Engineer: The target is a STAS/SEC14 domain-containing protein from Maricaulis, possibly a single domain of it, and the binder is a 67-residue minibinder.

Target: MYTEDGFELRPIGDTMEIYASGEQFHETRPPVIAAFQALTSRVPVTKVLCDVRLAAYILDPTELEMRARTTARALAGYRTALVCLANQHELMERTAGNIRSQGGTVELFSSKGAAREWLSGKDDCRSDAKAVSAV

Starting design: MKFYFVPQRERDGEVYLDVYANERAEGRPLGVLIYRRADDEARFEAKRPLSERVQRQIVAAFREVMP

Predicted complex (target, then binder):
Amino acid sequence: MYTEDGFELRPIGDTMEIYASGEQFHETRPPVIAAFQALTSRVPVTKVLCDVRLAAYILDPTELEMRARTTARALAGYRTALVCLANQHELMERTAGNIRSQGGTVELFSSKGAAREWLSGKDDCRSDAKAVSAV
Amino acid sequence: MKFYFVPQRERDGEVYLDVYANERAEGRPLGVLIYRRADDEARFEAKRPLSERVQRQIVAAFREVMP
């Protein structure tokens, strides 16, 4: 387990669960990437669940692009579920596109339940799952 | 009624989210949802005149989003 300002990393089974909260600035990204790499070198995981629903991204367009590419490089070897709110969808789709361009597997979800089901290899029709989460 | 949450900041273990009644999250928010992760506690502070029932619906809606 790793916890720092606005981030928490929890290895659970074969999955690294990542939680982001509060303001996310460009300069806070490199330590989190380093922590992720250090932890995954010690704890074998094949999957990532990244929940950003409580995060506020304070990034200009250049920083957004750099963040998406850097994140994608770190996640390229994993099956990744991104859990986000409706207003975060555009940013998360940009990140997902970068992950896929580097050979990674990724999908977006509006709930952890749907994300966990998809990570287990169920629900091949999951493209509509994120539209159903608000009940 | 459907509610939309937009995170703004985190202070002293509490996350502050603006709450809107519209999907585009435009205009003045209805109020602020304040969430303490350590206790899994959510409360709403209205910025407009809203009934207590609507305010409870907002908190309930947040909990539906965050399962």
């Amino acid at each position: 387990m790793y916890t720092e300002d606005g981030f928490e990393l929890r290895p659970i089974g074969d999955t690294m669960e990542i939680y982001a909260s509060g303001e996310q600035f460009h300069e806070t990204r490199p330590p989190v990437i380093a922590a992720f790499q250090a932890l995954t070198s010690r704890v074998p995981v094949t999957k990532v669940l990244c929940d950003v629903r409580l995060a506020a991204y304070i990034l200009d367009p250049t920083e957004l692009e750099m963040r998406a590419r850097t994140t994608a490089r770190a996640l390229a070897g994993y099956r990744t579920a991104l859990v986000c709110l409706a207003n975060q969808h555009e940013l998360m789709e940009r990140t997902a596109g970068n992950i896929r361009s580097q050979g990674g597997t990724v999908e977006l979800f509006s709930s952890k339940g749907a994300a966990r089901e998809w990570l287990s290899g169920k629900d091949d029709c999951r493209s509509d799952a994120k539209a159903v989460s608000a009940v | 009624m459907k509610f939309y949450f937009v995170p703004q900041r985190e202070r002293d273990g509490e996350v502050y989210l603006d709450v809107y009644a519209n999907e585009r999250a435009e205009g003045r928010p209805l109020g602020v949802l304040i969430y303490r992760r350590a206790d899994d506690e959510a409360r709403f502070e209205a910025k407009r005149p809203l009934s207590e029932r609507v305010q409870r619906q907002i908190v309930a809606a947040f909990r539906e989003v965050m399962p």

How does the binder sit?

Analyst: Every structure and outcome here is a computed prediction, with no binding measurements behind it. The binder's first strand, from F5 to R11, runs past target N87, L54 to A56, S21 and E23. Binder V15, L17, Y35, R37, F62 and M66 gather around target L54, and the backbone of binder V65 hydrogen-bonds to target R53.

Engineer: The first round is E10→P. Binder E10 hydrogen-bonds to target S21 and, through its backbone, to target E23. What happens?

Analyst: Predicted affinity decreases sharply, and the model cannot place the binder reliably. Proline has no backbone NH or polar side chain and fits poorly in strands, so it probably disrupts both bonds.

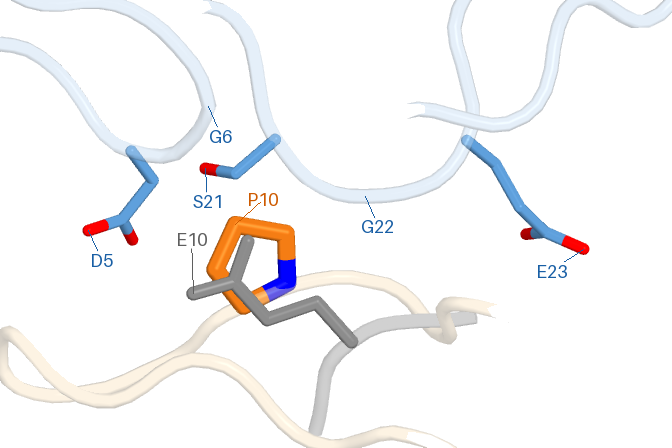
E10→P beside target S21, G22 and E23, with the old side chain gray, the new one orange and target residues blue. Each close-up shows one of several predicted models, with close polar atoms joined by dashes; the text goes by what most predictions agree on, which may be fewer bonds.

Engineer: What about F62→W? That helix residue rests against target L54.

Analyst: It scores above the start and becomes the incumbent. Tryptophan still meets L54, and its larger ring may cover the leucine better. Binder L17 loses its contact with L54, and binder R37 its salt bridge to target E8.

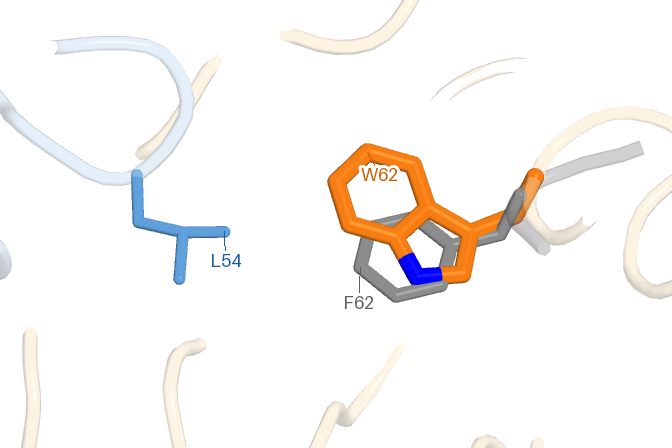
F62→W with target L54.

Engineer: Next is A25→F/V54→I, in a binder loop and the helix. Neither original residue has a lasting target contact.

Analyst: Predicted affinity increases, and both changes carry forward. F25 reaches target A86 and N87, while binder I54 stays off the interface and P7 lets go of target L85. The added aromatic surface is a plausible cause, though neither change is tested alone.

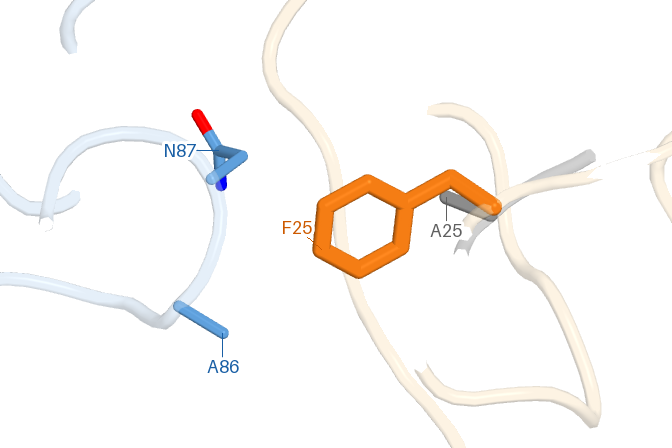
A25→F with target A86 and N87.

Engineer: Then F25→Q/Y35→F? Binder F25 lies on target A86 and N87, and Y35 on target L54.

Analyst: The predicted effect is negative, so the incumbent stays. Q25 only grazes its two partners, whereas F35 keeps the L54 contact. Losing the ring at 25 may be the cost, but the missing tyrosine hydroxyl could matter too.

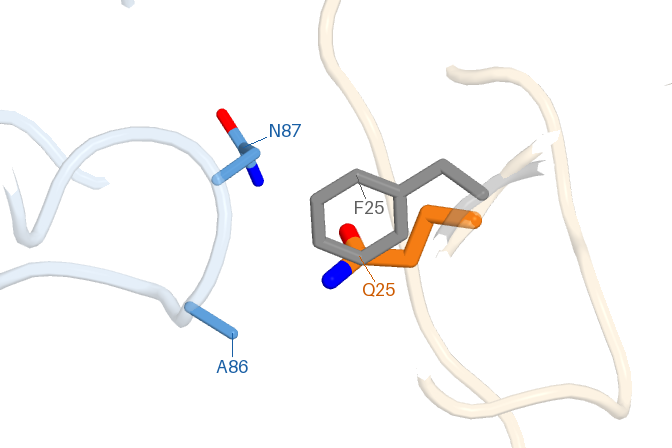
F25→Q with target A86 and N87.

Engineer: E10→K reverses the charge of the residue bonded to target S21 and E23. How does it fare?

Analyst: It scores level with the incumbent and is not kept. K10 makes both hydrogen bonds and lies against target S21 and G22, while binder R37 picks up target Y19. Hydrogen bonding seems to matter more here than the sign of the charge.

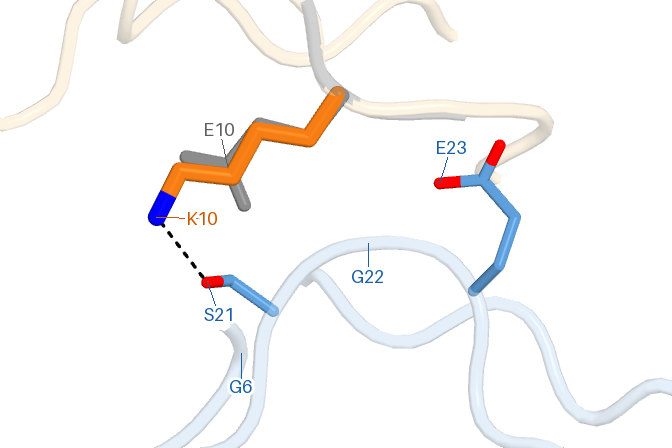
E10→K with target S21, G22 and E23.

Engineer: And Y16→F, in the second strand, where the tyrosine has no consistent target partner?

Analyst: Predicted affinity is essentially unchanged, so Y16 stays. Phenylalanine finds no partner either, which suggests the hydroxyl contributes little.

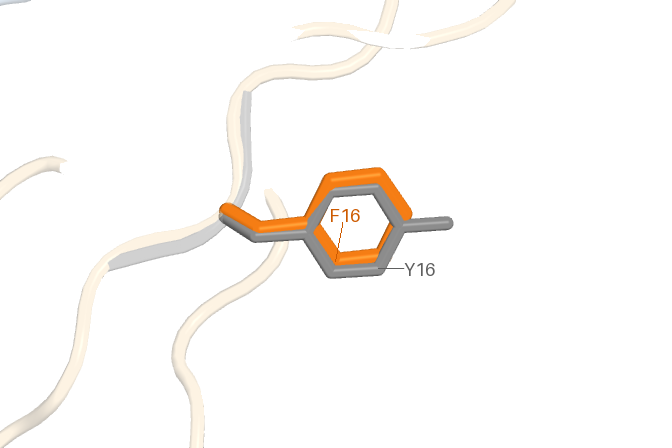
Y16→F, with no target residue near enough to draw.

Engineer: Now F5→I/V65→S. Both binder residues make backbone hydrogen bonds, F5 to target N87 and V65 to target R53.

Analyst: This is expected to be a much weaker binder, with no dependable placement on the target. The original side chains may help hold those backbone groups in position, but the two effects cannot be separated.

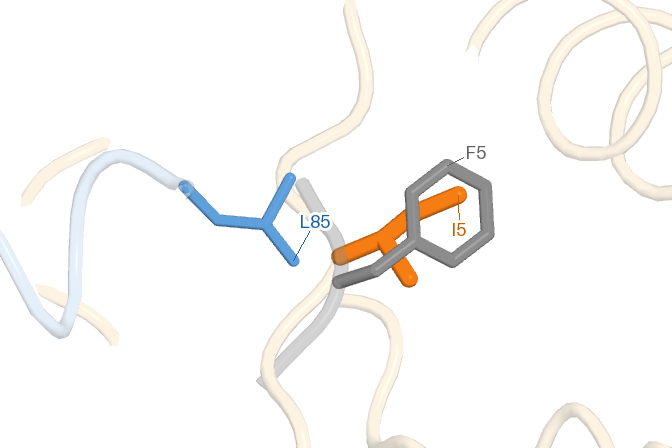
F5→I near target L85, with the variant overlaid on the earlier design's pose.

Engineer: What does F5→L/F25→L do? These binder rings sit at the backbone bond to target N87 and the contact with A86 and N87.

Analyst: It scores far below the incumbent. L5 merely brushes target L85 and N87, and L25 loses hold. Binder E10 drops its backbone bond to target E23, and R37 trades target L54 for a hydrogen bond to S21. Hydrophobicity alone appears insufficient, and at least one position may need a ring's size and shape.

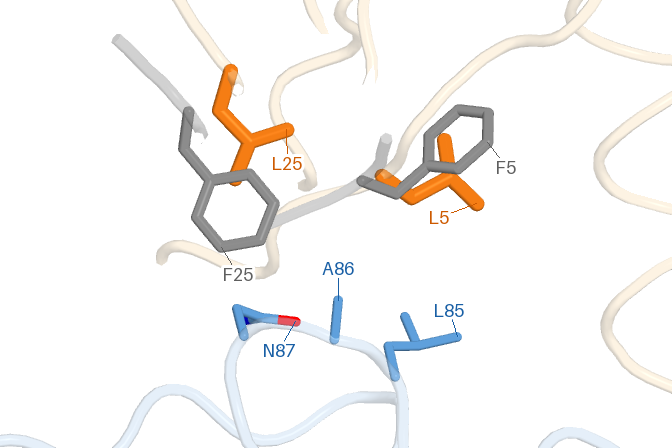
F5→L/F25→L with target L85, A86 and N87.

Engineer: Next, V6→H/P7→Y. Binder V6 touches target N87, and P7 nestles against target L54, A55 and A56.

Analyst: The predicted effect is strongly negative, and the binder's position becomes uncertain. Bulkier side chains may crowd this close-fitting stretch, and losing proline may also alter the strand's shape.

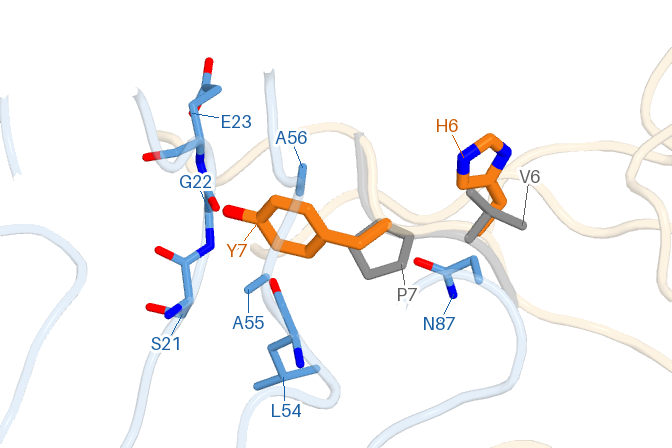
V6→H/P7→Y overlaid on the earlier design's pose, with target residues including L54, A55, A56 and N87.

Engineer: How about R48→Q, at a binder loop residue with no regular target contact?

Analyst: The predicted effect is neutral, and R48 stays. Glutamine also makes no contact, so this charge probably matters little to the interface.

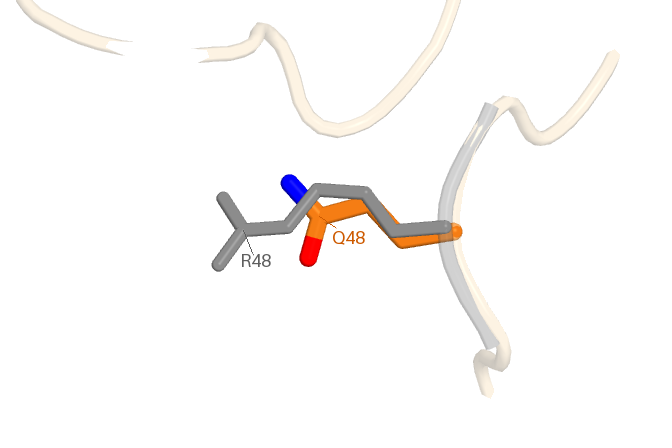
R48→Q, with no target residue within drawing range.

Engineer: Then E26→S/P67→K. Binder E26 has no stable target contact, and the terminal P67 just skims target R53 and K112.

Analyst: This is expected to be a stronger binder, and it becomes the incumbent. S26 remains out of contact and K67 only brushes target G113, so the contacts do not explain the gain.

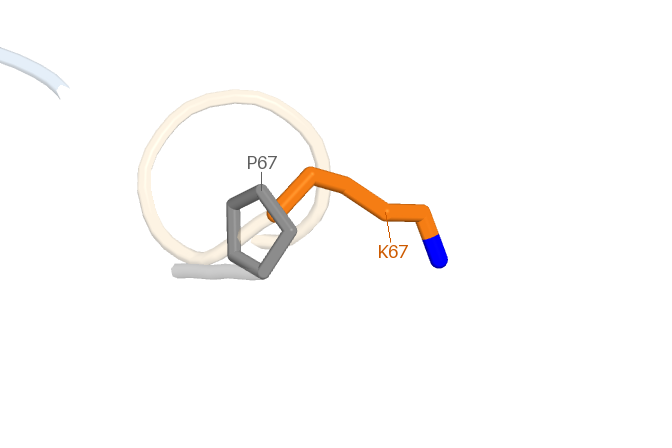
P67→K, with no target residue close enough to show.

Engineer: What about R9→M/E10→I? Binder R9 leans on target E23, and E10 bonds to S21 and E23.

Analyst: Predicted affinity decreases steeply. M9 hardly reaches target G22 and E23, and I10 touches G22 without either hydrogen bond. Binder R37 regains its bridge to target E8 but comes near the like charge of target R10. Nonpolar side chains seem poorly matched to this polar loop.

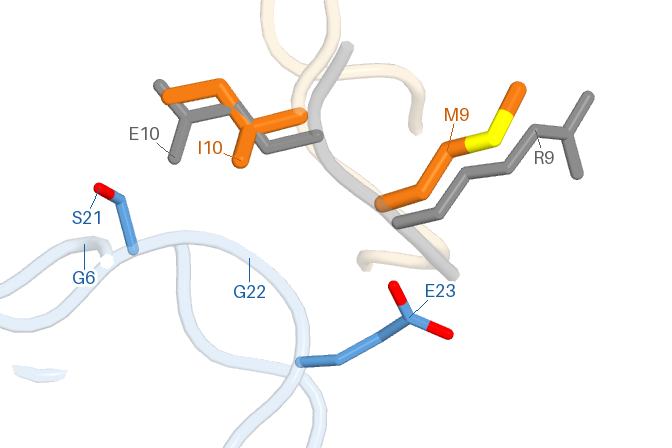
R9→M/E10→I with target S21, G22 and E23.

Engineer: R9→Q/E10→I replaces the same partners of target S21 and E23, with a polar residue at 9. And the result?

Analyst: It scores well below the incumbent. Q9 keeps contact with E23, but I10 again meets only target G22. Binder R11 loses its salt bridge to E23, while R37 forms one with target E8. Contact at 9 apparently cannot make up for the lost polar bonds.

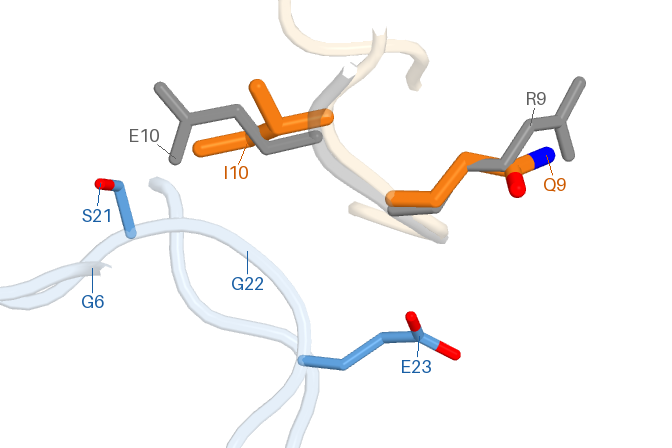
R9→Q/E10→I with target S21, G22 and E23.

Engineer: Now E10→F/R11→E, replacing the binder's hydrogen bonds to target S21 and E23 and its salt bridge to E23.

Analyst: The predicted effect is negative and large. F10 spreads over target G22, E23, A55 and A56 without the hydrogen bonds, and E11 disengages. Binder R9 leaves E23, P7 leaves target L54 and A56, and P7 and W62 meet target L85. The ring may displace the strand, and E23 may repel the new glutamate.

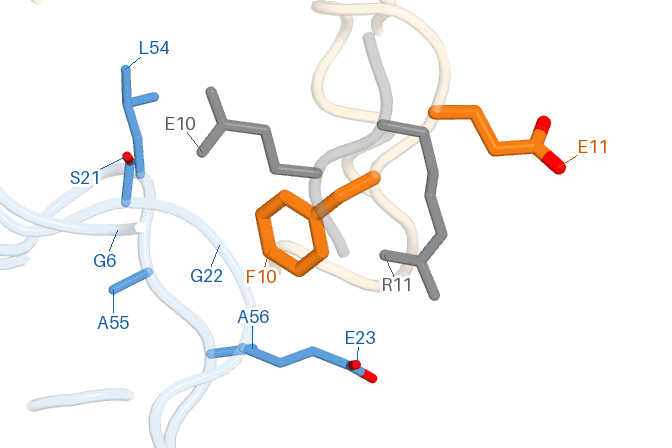
E10→F/R11→E with target residues including G22, E23, A55 and A56.

Engineer: What does E10→I do alone, at that same link to target S21 and E23?

Analyst: Predicted affinity decreases. I10 touches target G22 but makes neither bond, and binder R9 and R11 both lose E23. Binder R37 moves from target L54 to Y19. Position 10 therefore seems to steady its neighbours. The drop is smaller than when R9 also changes, suggesting that this arginine contributes too.

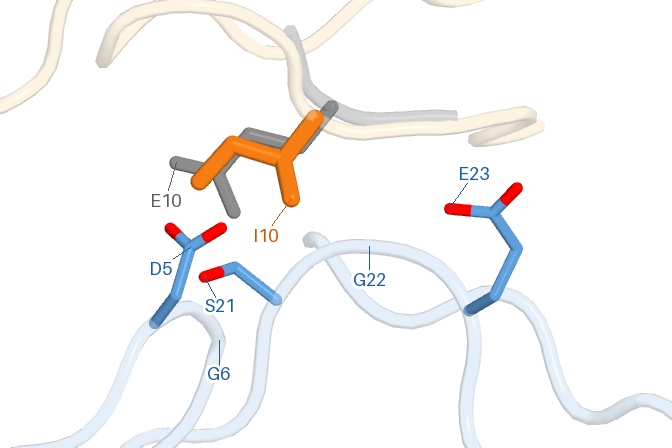
E10→I with target S21, G22 and E23.

Engineer: And E10→A/R11→Y? The original binder pair bonds to target S21 and E23, including the salt bridge.

Analyst: It is expected to be a weaker binder than the incumbent. A10 preserves the backbone bond to E23 but not the bond to S21, and Y11 finds no partner. Binder R37 gains target E8 and Y19. The backbone bond seems unable to compensate for the two lost interactions.

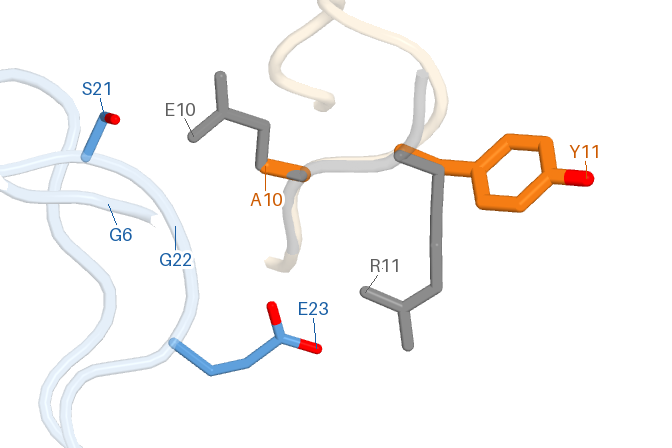
E10→A/R11→Y with target S21, G22 and E23.

Engineer: Which design comes out best overall?

Analyst: The incumbent carrying A25→F/E26→S/V54→I/F62→W/P67→K. Its predicted affinity is far above the start's, and its interface is modelled with confidence.

Final design: MKFYFVPQRERDGEVYLDVYANERFSGRPLGVLIYRRADDEARFEAKRPLSERIQRQIVAAWREVMK

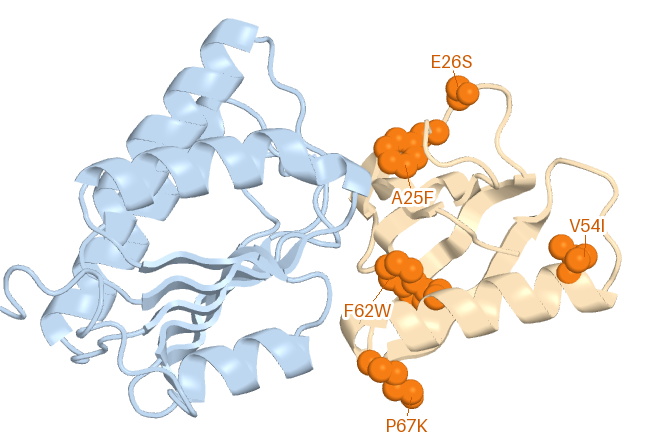
The final complex, with the target pale blue, the binder pale orange and side chains that differ from the start as orange spheres.

Engineer: So what does this target want from a binder?

Analyst: The predictions favor enclosing target L54 with binder P7, V15, Y35, R37, M66 and a large aromatic at 62, where tryptophan beats phenylalanine. Around target A86 and N87 they favor phenylalanines at binder 5 and 25 and compact V6, with V65's backbone holding target R53. Those preferences rest on paired changes, so individual credit is uncertain.

At target S21 and E23, they favor a long hydrogen-bonding side chain at binder 10, either glutamate or lysine, flanked by arginines. They argue against proline or nonpolar residues at 10, giving up the R11 salt bridge, adding bulk at 6 and 7 together, and shrinking both rings at 5 and 25.